Engineer: The target is a BON domain protein from Planctomycetia: MVLGKPVPDKTLLRSVTQKISQRSGGSGSKVVASVNGGVVTLTGVLGQEYQRRPLLSSMSGISGVRRTVDQMTVAPPKKREQ

The starting antibody Fv, numbered sequentially along each chain, is: VH: QVQLVQSGAEVKKPGSSVKVSCKASGGNFAKDIISWVRQAPGQGLEWMGSIIHILDYTNYAQKFQGRVTITADESTSTAYMELSSLRSEDTAVYYCARSDLLGKTHWGQGTLVTVSS VL: DIQMTQSPSSVSASVGDRVTITCRASQGISESLNWYQQKPGKAPKLLIYAADRLDSGVPSRFSGSGSGTDFTLTISSLQPEDFATYYCQQLRNYHTFGQGTKVEIK

Predicted structure:
Amino acid sequence: MVLGKPVPDKTLLRSVTQKISQRSGGSGSKVVASVNGGVVTLTGVLGQEYQRRPLLSSMSGISGVRRTVDQMTVAPPKKREQ
Amino acid sequence: QVQLVQSGAEVKKPGSSVKVSCKASGGNFAKDIISWVRQAPGQGLEWMGSIIHILDYTNYAQKFQGRVTITADESTSTAYMELSSLRSEDTAVYYCARSDLLGKTHWGQGTLVTVSS
Amino acid sequence: DIQMTQSPSSVSASVGDRVTITCRASQGISESLNWYQQKPGKAPKLLIYAADRLDSGVPSRFSGSGSGTDFTLTISSLQPEDFATYYCQQLRNYHTFGQGTKVEIK
Repeated sequence: MVLGKPVPDKTLLRSVTQKISQRSGGSGSKVVASVNGGVVTLTGVLGQEYQRRPLLSSMSGISGVRRTVDQMTVAPPKKREQ
Repeated sequence: QVQLVQSGAEVKKPGSSVKVSCKASGGNFAKDIISWVRQAPGQGLEWMGSIIHILDYTNYAQKFQGRVTITADESTSTAYMELSSLRSEDTAVYYCARSDLLGKTHWGQGTLVTVSS
Repeated sequence: DIQMTQSPSSVSASVGDRVTITCRASQGISESLNWYQQKPGKAPKLLIYAADRLDSGVPSRFSGSGSGTDFTLTISSLQPEDFATYYCQQLRNYHTFGQGTKVEIK
């Protein structure tokens, strides 16, 4: 990674997507990302609220991420059988 | 470009149901968020629910839970909103809105639903 | 769910005035906030997404700012076509709208 130069969005999206796959394992979480100008937007559903902060923190550790927009929700448990 | 075309206006009786369609063109329908928003005469915008088809995820405003059903048909790029047990206060313009994952949003033209005896 | 409190409810202004509209979220929403303009009989039109990003074709006199709970839409120099109702919407959870701000001619 060249210091001081912007990371291309396609490269950044690949890194972000890989990190999401690594950190949001297990059932109940369905998260996708988009990247524009170093801004990462996370959209989807988390299985549990406690999964939010670690995922967001992992985004800020990726070189080239300038900020992260959180568009994730936690799916309410279904009371009646679907 | 990205366009949303909704079904035409409807006049319904109390107690019946209405199903409004929203056909999308352009963009990636499956990954986009399709939302249904209504606006009663002289009132503000009220979010009813959203669907993200690729995630098989649908979320409804608590006020409408149990009366609203939002579905999507990827093969026709069409979303649907069905509201049951209609009452006069459900008279409104019903909009579909399509947001990409960045939040960029396009709106349908609106569908007037009038509920009267 | 997340309540969006928008203020003021209305503003009376003249062409050329600076207009500021605020939205406050009842809990943190990151930058997941859109601003819309709506004229009577028309569908809403996107102005700003992701708190501060101007949609293509929207004049640069419009700007957005904020993160977390406090957000602002600014019109730097009001034009005749800007008399409308403005709404914020959060897209974090349940996608709720503010109640609207009507910008009227003075």

Analyst: All structures and binding effects discussed here are computed predictions, not measurements.

Engineer: What does heavy Ile33Ala + heavy Leu101Val do?

Analyst: It is predicted to destabilize the complex. In the starting template, heavy Leu101 rests against target Val32 and Thr43, while heavy Ile33 grazes target Thr43 and Gln71. Shortening both may leave a gap, but the design has no reliable pose to inspect.

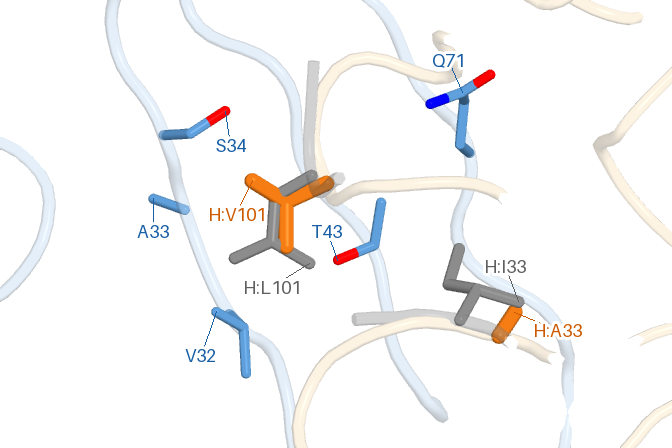
Heavy Ile33Ala + heavy Leu101Val, with old side chains gray, new ones orange, and target residues, including Val32, Thr43 and Gln71, blue. Each close-up shows one of several predicted models, with close polar atoms joined by dashes; some don't hold up in repeat predictions, and the text doesn't count them.

Engineer: And light Glu31Lys + light Arg92His?

Analyst: The prediction is a less stable complex. Light Glu31 lies against target Val69, and light Arg92 forms a salt bridge with target Asp70. The new contacts are uncertain, though a mostly neutral histidine would probably give up that bridge.

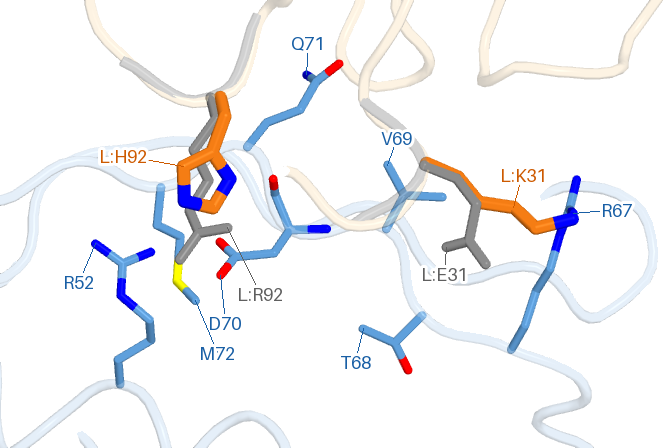
Light Glu31Lys + light Arg92His, overlaid on the template's pose near target Arg52, Val69 and Asp70.

Engineer: How about light Asp52Arg + light Leu91Tyr?

Analyst: This pair is also predicted to destabilize the complex. Light Asp52 pairs with target Arg67, and light Leu91 touches target Gln71. Charge repulsion or crowding by the ring could be responsible, but the design cannot be placed with confidence.

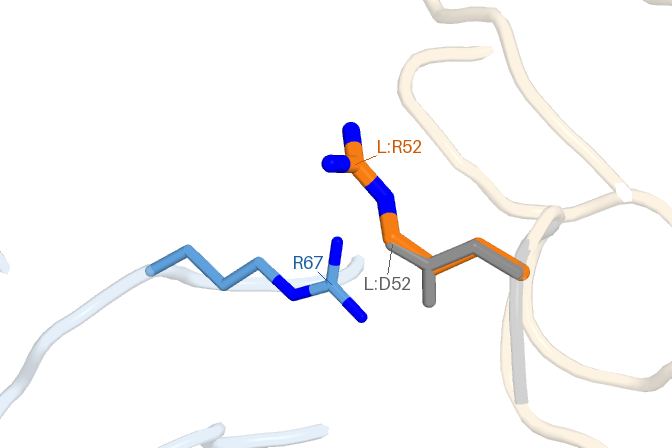
Light Asp52Arg, overlaid on the template's pose beside target Arg67.

Engineer: What happens with heavy Leu102Gly + light Glu31Tyr?

Analyst: It is predicted to stabilize the complex greatly, and becomes the template. Heavy Leu102 lies against target Ser34 and Asn36, whereas glycine only brushes target Ser34 and Thr41. Light Tyr31 keeps the contact with target Val69 and adds target Arg67. The ring may offer arginine a broad surface while glycine relieves crowding, but their contributions cannot be separated.

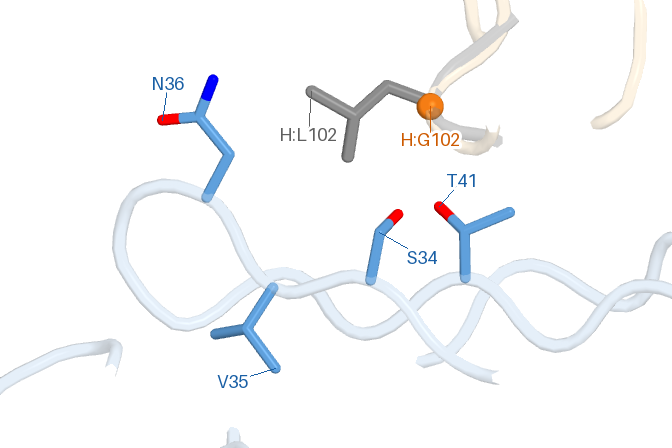
Heavy Leu102Gly near target Ser34, Asn36 and Thr41.

Engineer: What about light Arg53Phe?

Analyst: Predicted stability is essentially unchanged, so the template stays. Arginine touches target Asn36 and hydrogen-bonds to its backbone, while phenylalanine sits against target Val39. The hydrophobic gain may just offset the polar loss.

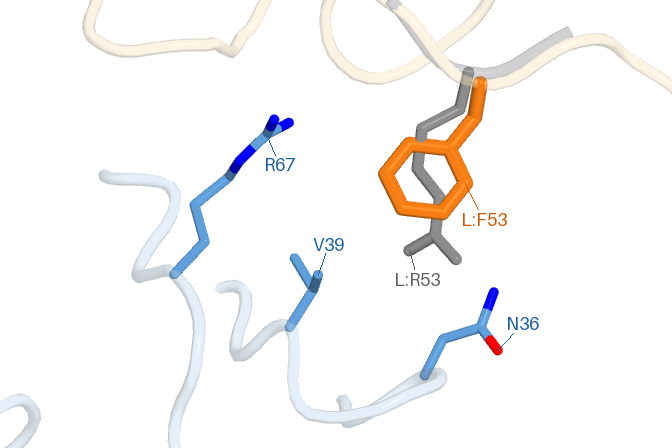
Light Arg53Phe among target Asn36, Val39 and Arg67.

Engineer: And heavy Leu101Val + light Ser32Leu?

Analyst: Strong destabilization is predicted, with no dependable pose. Leucine's side chain cannot make light Ser32's hydrogen bond to target Gln71, and valine may fall short of target Val32 and Thr43, which heavy Leu101 reaches. Either could matter.

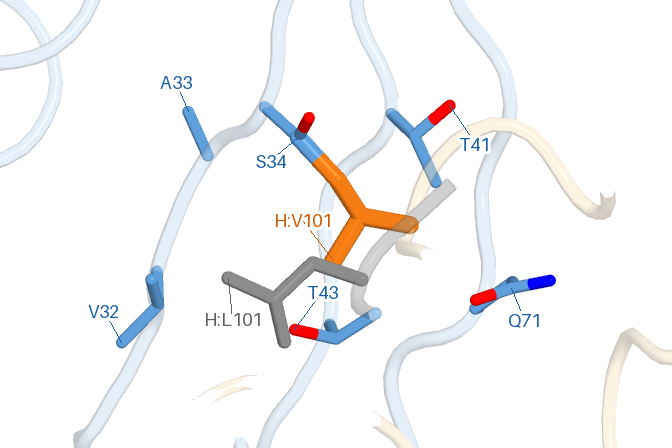
Heavy Leu101Val near target Val32 and Thr43.

Engineer: How does light Ser32Arg + light Arg92Asp fare?

Analyst: It is predicted to destabilize the complex severely. The new geometry is unresolved, but a long arginine replaces the small serine bonded to target Gln71. At light 92, the salt bridge with target Asp70 would likely turn into repulsion between two acids.

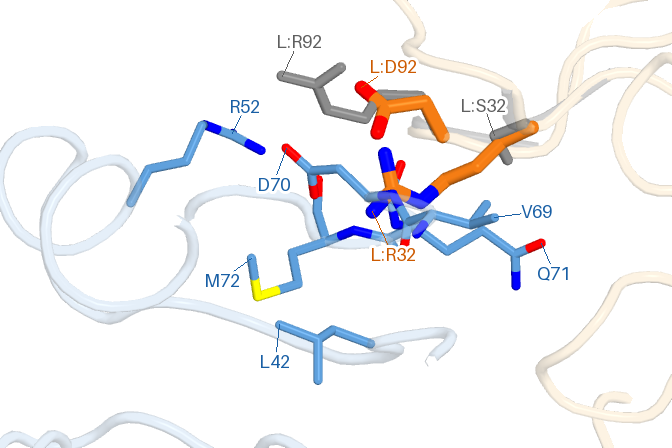
Light Ser32Arg + light Arg92Asp, overlaid on the template's pose near target Arg52, Asp70 and Gln71.

Engineer: What does heavy Ile33Met + heavy Ser99Arg do?

Analyst: This design is predicted to stabilize the complex and becomes the template. Heavy Ser99 has no lasting contact, but arginine is long enough to hydrogen-bond to target Thr43 and Gln71. Heavy Met33 only grazes target Thr43, much as isoleucine does.

The pose also shifts. Heavy Ile52 gains target Val32 and Thr43 as heavy Leu101 leaves them, and heavy Leu55 gains target Val31 but loses its backbone hydrogen bond to target Lys30. Arginine's bonds are a plausible benefit, though neither replacement is isolated.

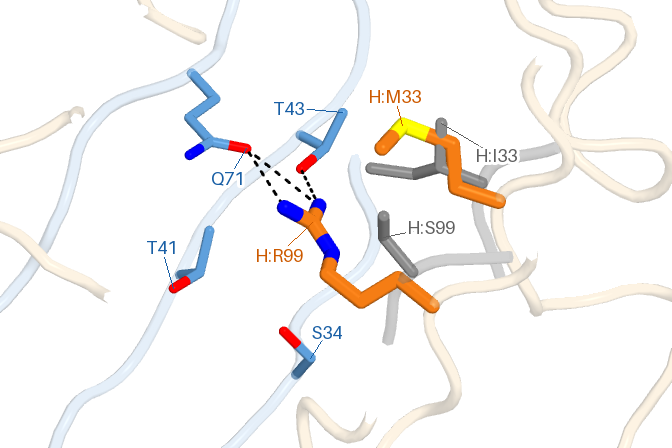
Heavy Ile33Met + heavy Ser99Arg near target Thr43 and Gln71, with the old binder overlaid on the new pose.

Engineer: And light Tyr31Arg + light Asn93Glu?

Analyst: The complex is predicted to be far less stable, and adopts a different pose. Light 31 loses its packing against target Arg67, perhaps because two arginines repel. Light Asn93 skims target Thr73, and glutamate spreads equally faint contact from there to target Pro77.

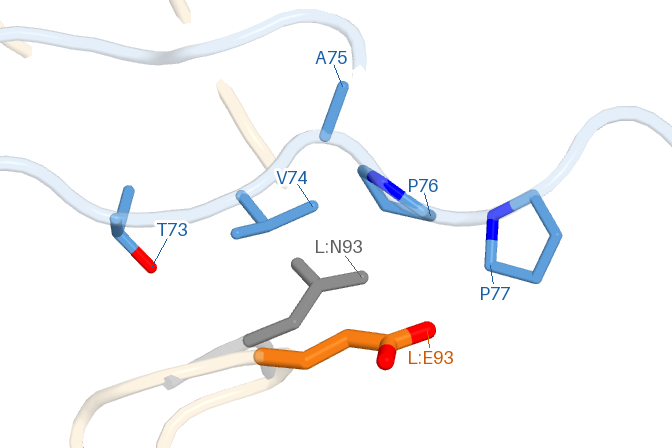
Light Asn93Glu along target Thr73 to Pro77, with the old binder overlaid on the new pose.

Engineer: What about light Asp55Asn?

Analyst: The predicted effect is neutral, and the template keeps aspartate. Both side chains only brush target Asn36, which suggests that this charge matters little.

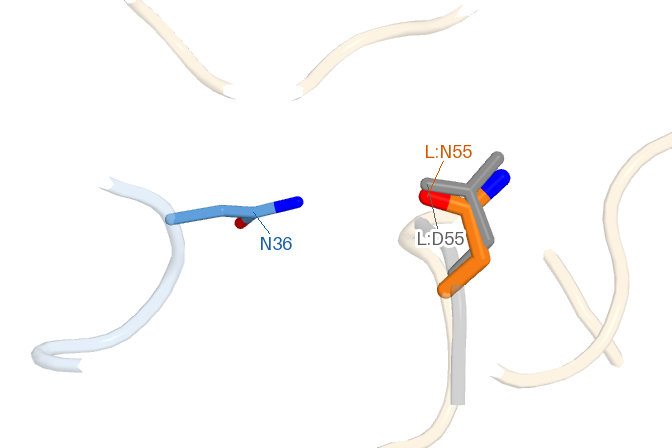
Light Asp55Asn beside target Asn36.

Engineer: How does heavy Ile52Leu + light Arg53Val compare?

Analyst: It is predicted to destabilize the complex sharply. Heavy 52 still touches target Val32 and Thr43, and heavy Gly102 even gains a backbone hydrogen bond to target Asn36. Light Arg53 rests on target Val39, whereas valine hardly reaches target Val39 or Arg67. Valine may be too short, but the contacts do not explain so large a loss.

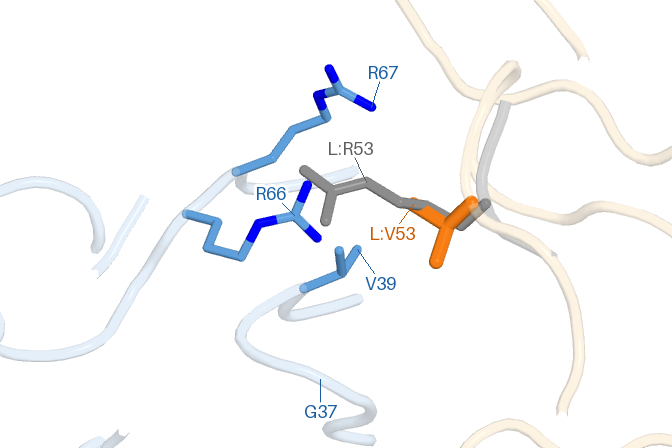
Light Arg53Val near target Val39, Arg66 and Arg67.

Engineer: And light Tyr31Glu + light Ser32Asp?

Analyst: A large destabilization is predicted. Light 31 lets go of target Arg67. Light 32 trades its hydrogen bond to target Gln71 for a salt bridge with target Arg52, but sits near the like charge of target Asp70. As the pose shifts, heavy Arg99 loses both hydrogen bonds. New contacts, including heavy Lys31's bond to the backbone of target Ala33, apparently do not compensate.

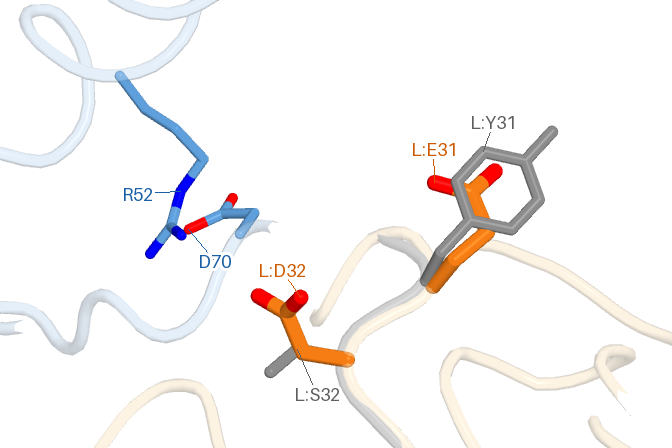
Light Tyr31Glu + light Ser32Asp near target Arg52 and Asp70, with the old binder overlaid on the new pose.

Engineer: What happens with heavy Leu55Val + heavy Lys104Tyr?

Analyst: The pair is predicted to destabilize the complex greatly. Heavy Leu55 spans target Lys30, Val31 and Val32, and valine misses the middle one. Neither residue at heavy 104 holds a steady contact. The pose moves, separating heavy Ile52 from target Val32, and heavy Leu101 from its template partners, target Leu13 and Val35. Either replacement could be disturbing the fit of neighbouring loops.

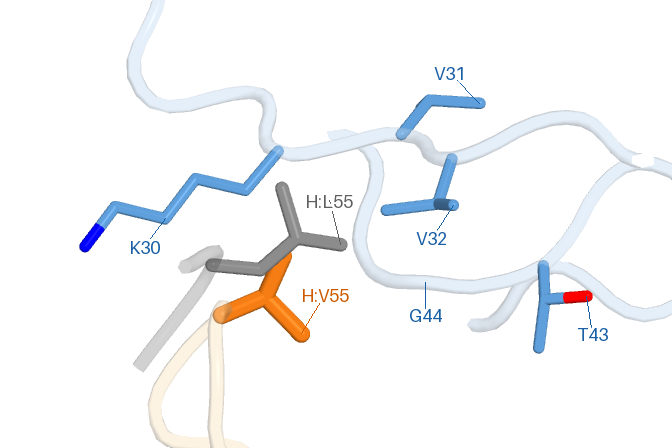
Heavy Leu55Val beside target Lys30, Val31 and Val32.

Engineer: What does light Arg53Phe do on the current template?

Analyst: Here it is predicted to stabilize the complex, and it is carried forward. Light Arg53 now lies against target Val39, close to the positive target Arg66 and Arg67. Phenylalanine packs against all three, and light Arg92 gains packing with target Asp70. Unlike before, light Arg53 faces like charges and has no hydrogen bond to lose, which probably explains the different outcome.

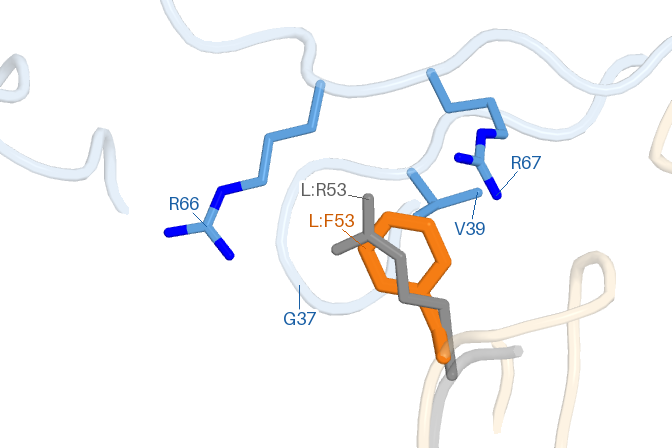
Light Arg53Phe among target Val39, Arg66 and Arg67.

Engineer: How about heavy Leu101Phe + light Asp52Pro?

Analyst: Predicted stability falls steeply, and no trustworthy pose emerges. Proline cannot keep light Asp52's salt bridge with target Arg67 and may distort the loop. Phenylalanine might be too bulky where heavy Leu101 meets target Leu13 and Val35.

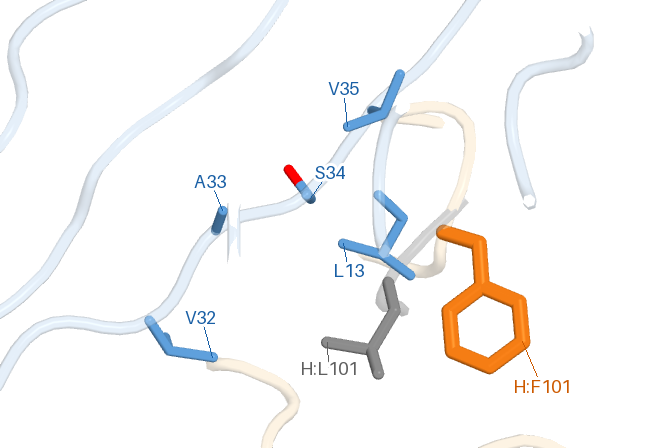
Heavy Leu101Phe, overlaid on the template's pose near target Leu13 and Val35.

Engineer: And heavy Leu101Met?

Analyst: The complex is predicted to be about as stable, so leucine stays. Both residues touch target Leu13 and make a backbone-to-backbone hydrogen bond with target Val35. A flexible hydrophobic side chain of similar size seems to serve equally well.

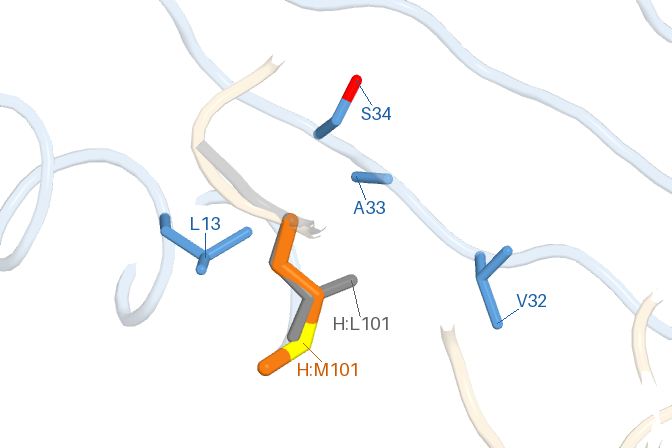
Heavy Leu101Met near target Leu13, Val32 and Ser34.

Engineer: Which design is best overall?

Analyst: The one with heavy Ile33Met + heavy Ser99Arg + heavy Leu102Gly + light Glu31Tyr + light Arg53Phe, predicted to form a far more stable complex than the start: VH: QVQLVQSGAEVKKPGSSVKVSCKASGGNFAKDMISWVRQAPGQGLEWMGSIIHILDYTNYAQKFQGRVTITADESTSTAYMELSSLRSEDTAVYYCARRDLGGKTHWGQGTLVTVSS VL: DIQMTQSPSSVSASVGDRVTITCRASQGISYSLNWYQQKPGKAPKLLIYAADFLDSGVPSRFSGSGSGTDFTLTISSLQPEDFATYYCQQLRNYHTFGQGTKVEIK

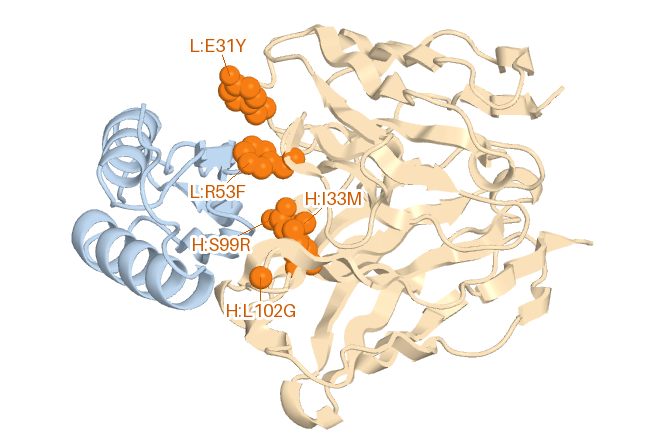
The whole complex, with the target pale blue, the binder pale orange and side chains that differ from the start as orange spheres.

Engineer: What does this target want from a binder?

Analyst: The predictions favor aromatic rings at light 31 and 53 around target Arg67, although only the phenylalanine's benefit is isolated, and it depends on the template. They favor hydrogen bonds to target Gln71 from a small light Ser32 and a long heavy Arg99, with salt bridges from light Asp52 to target Arg67 and light Arg92 to target Asp70. Heavy Ile52, Leu55 and Tyr57 cover the target strands around Val32 and Thr43, and heavy 101 takes leucine or methionine, next to glycine at heavy 102.

The predictions disfavor designs that break those salt bridges, enlarge light 32, put a charge at light 31, or use valine at heavy 55, heavy 101 or light 53. Each of those warnings comes from paired replacements, so the blame on any single position remains an inference.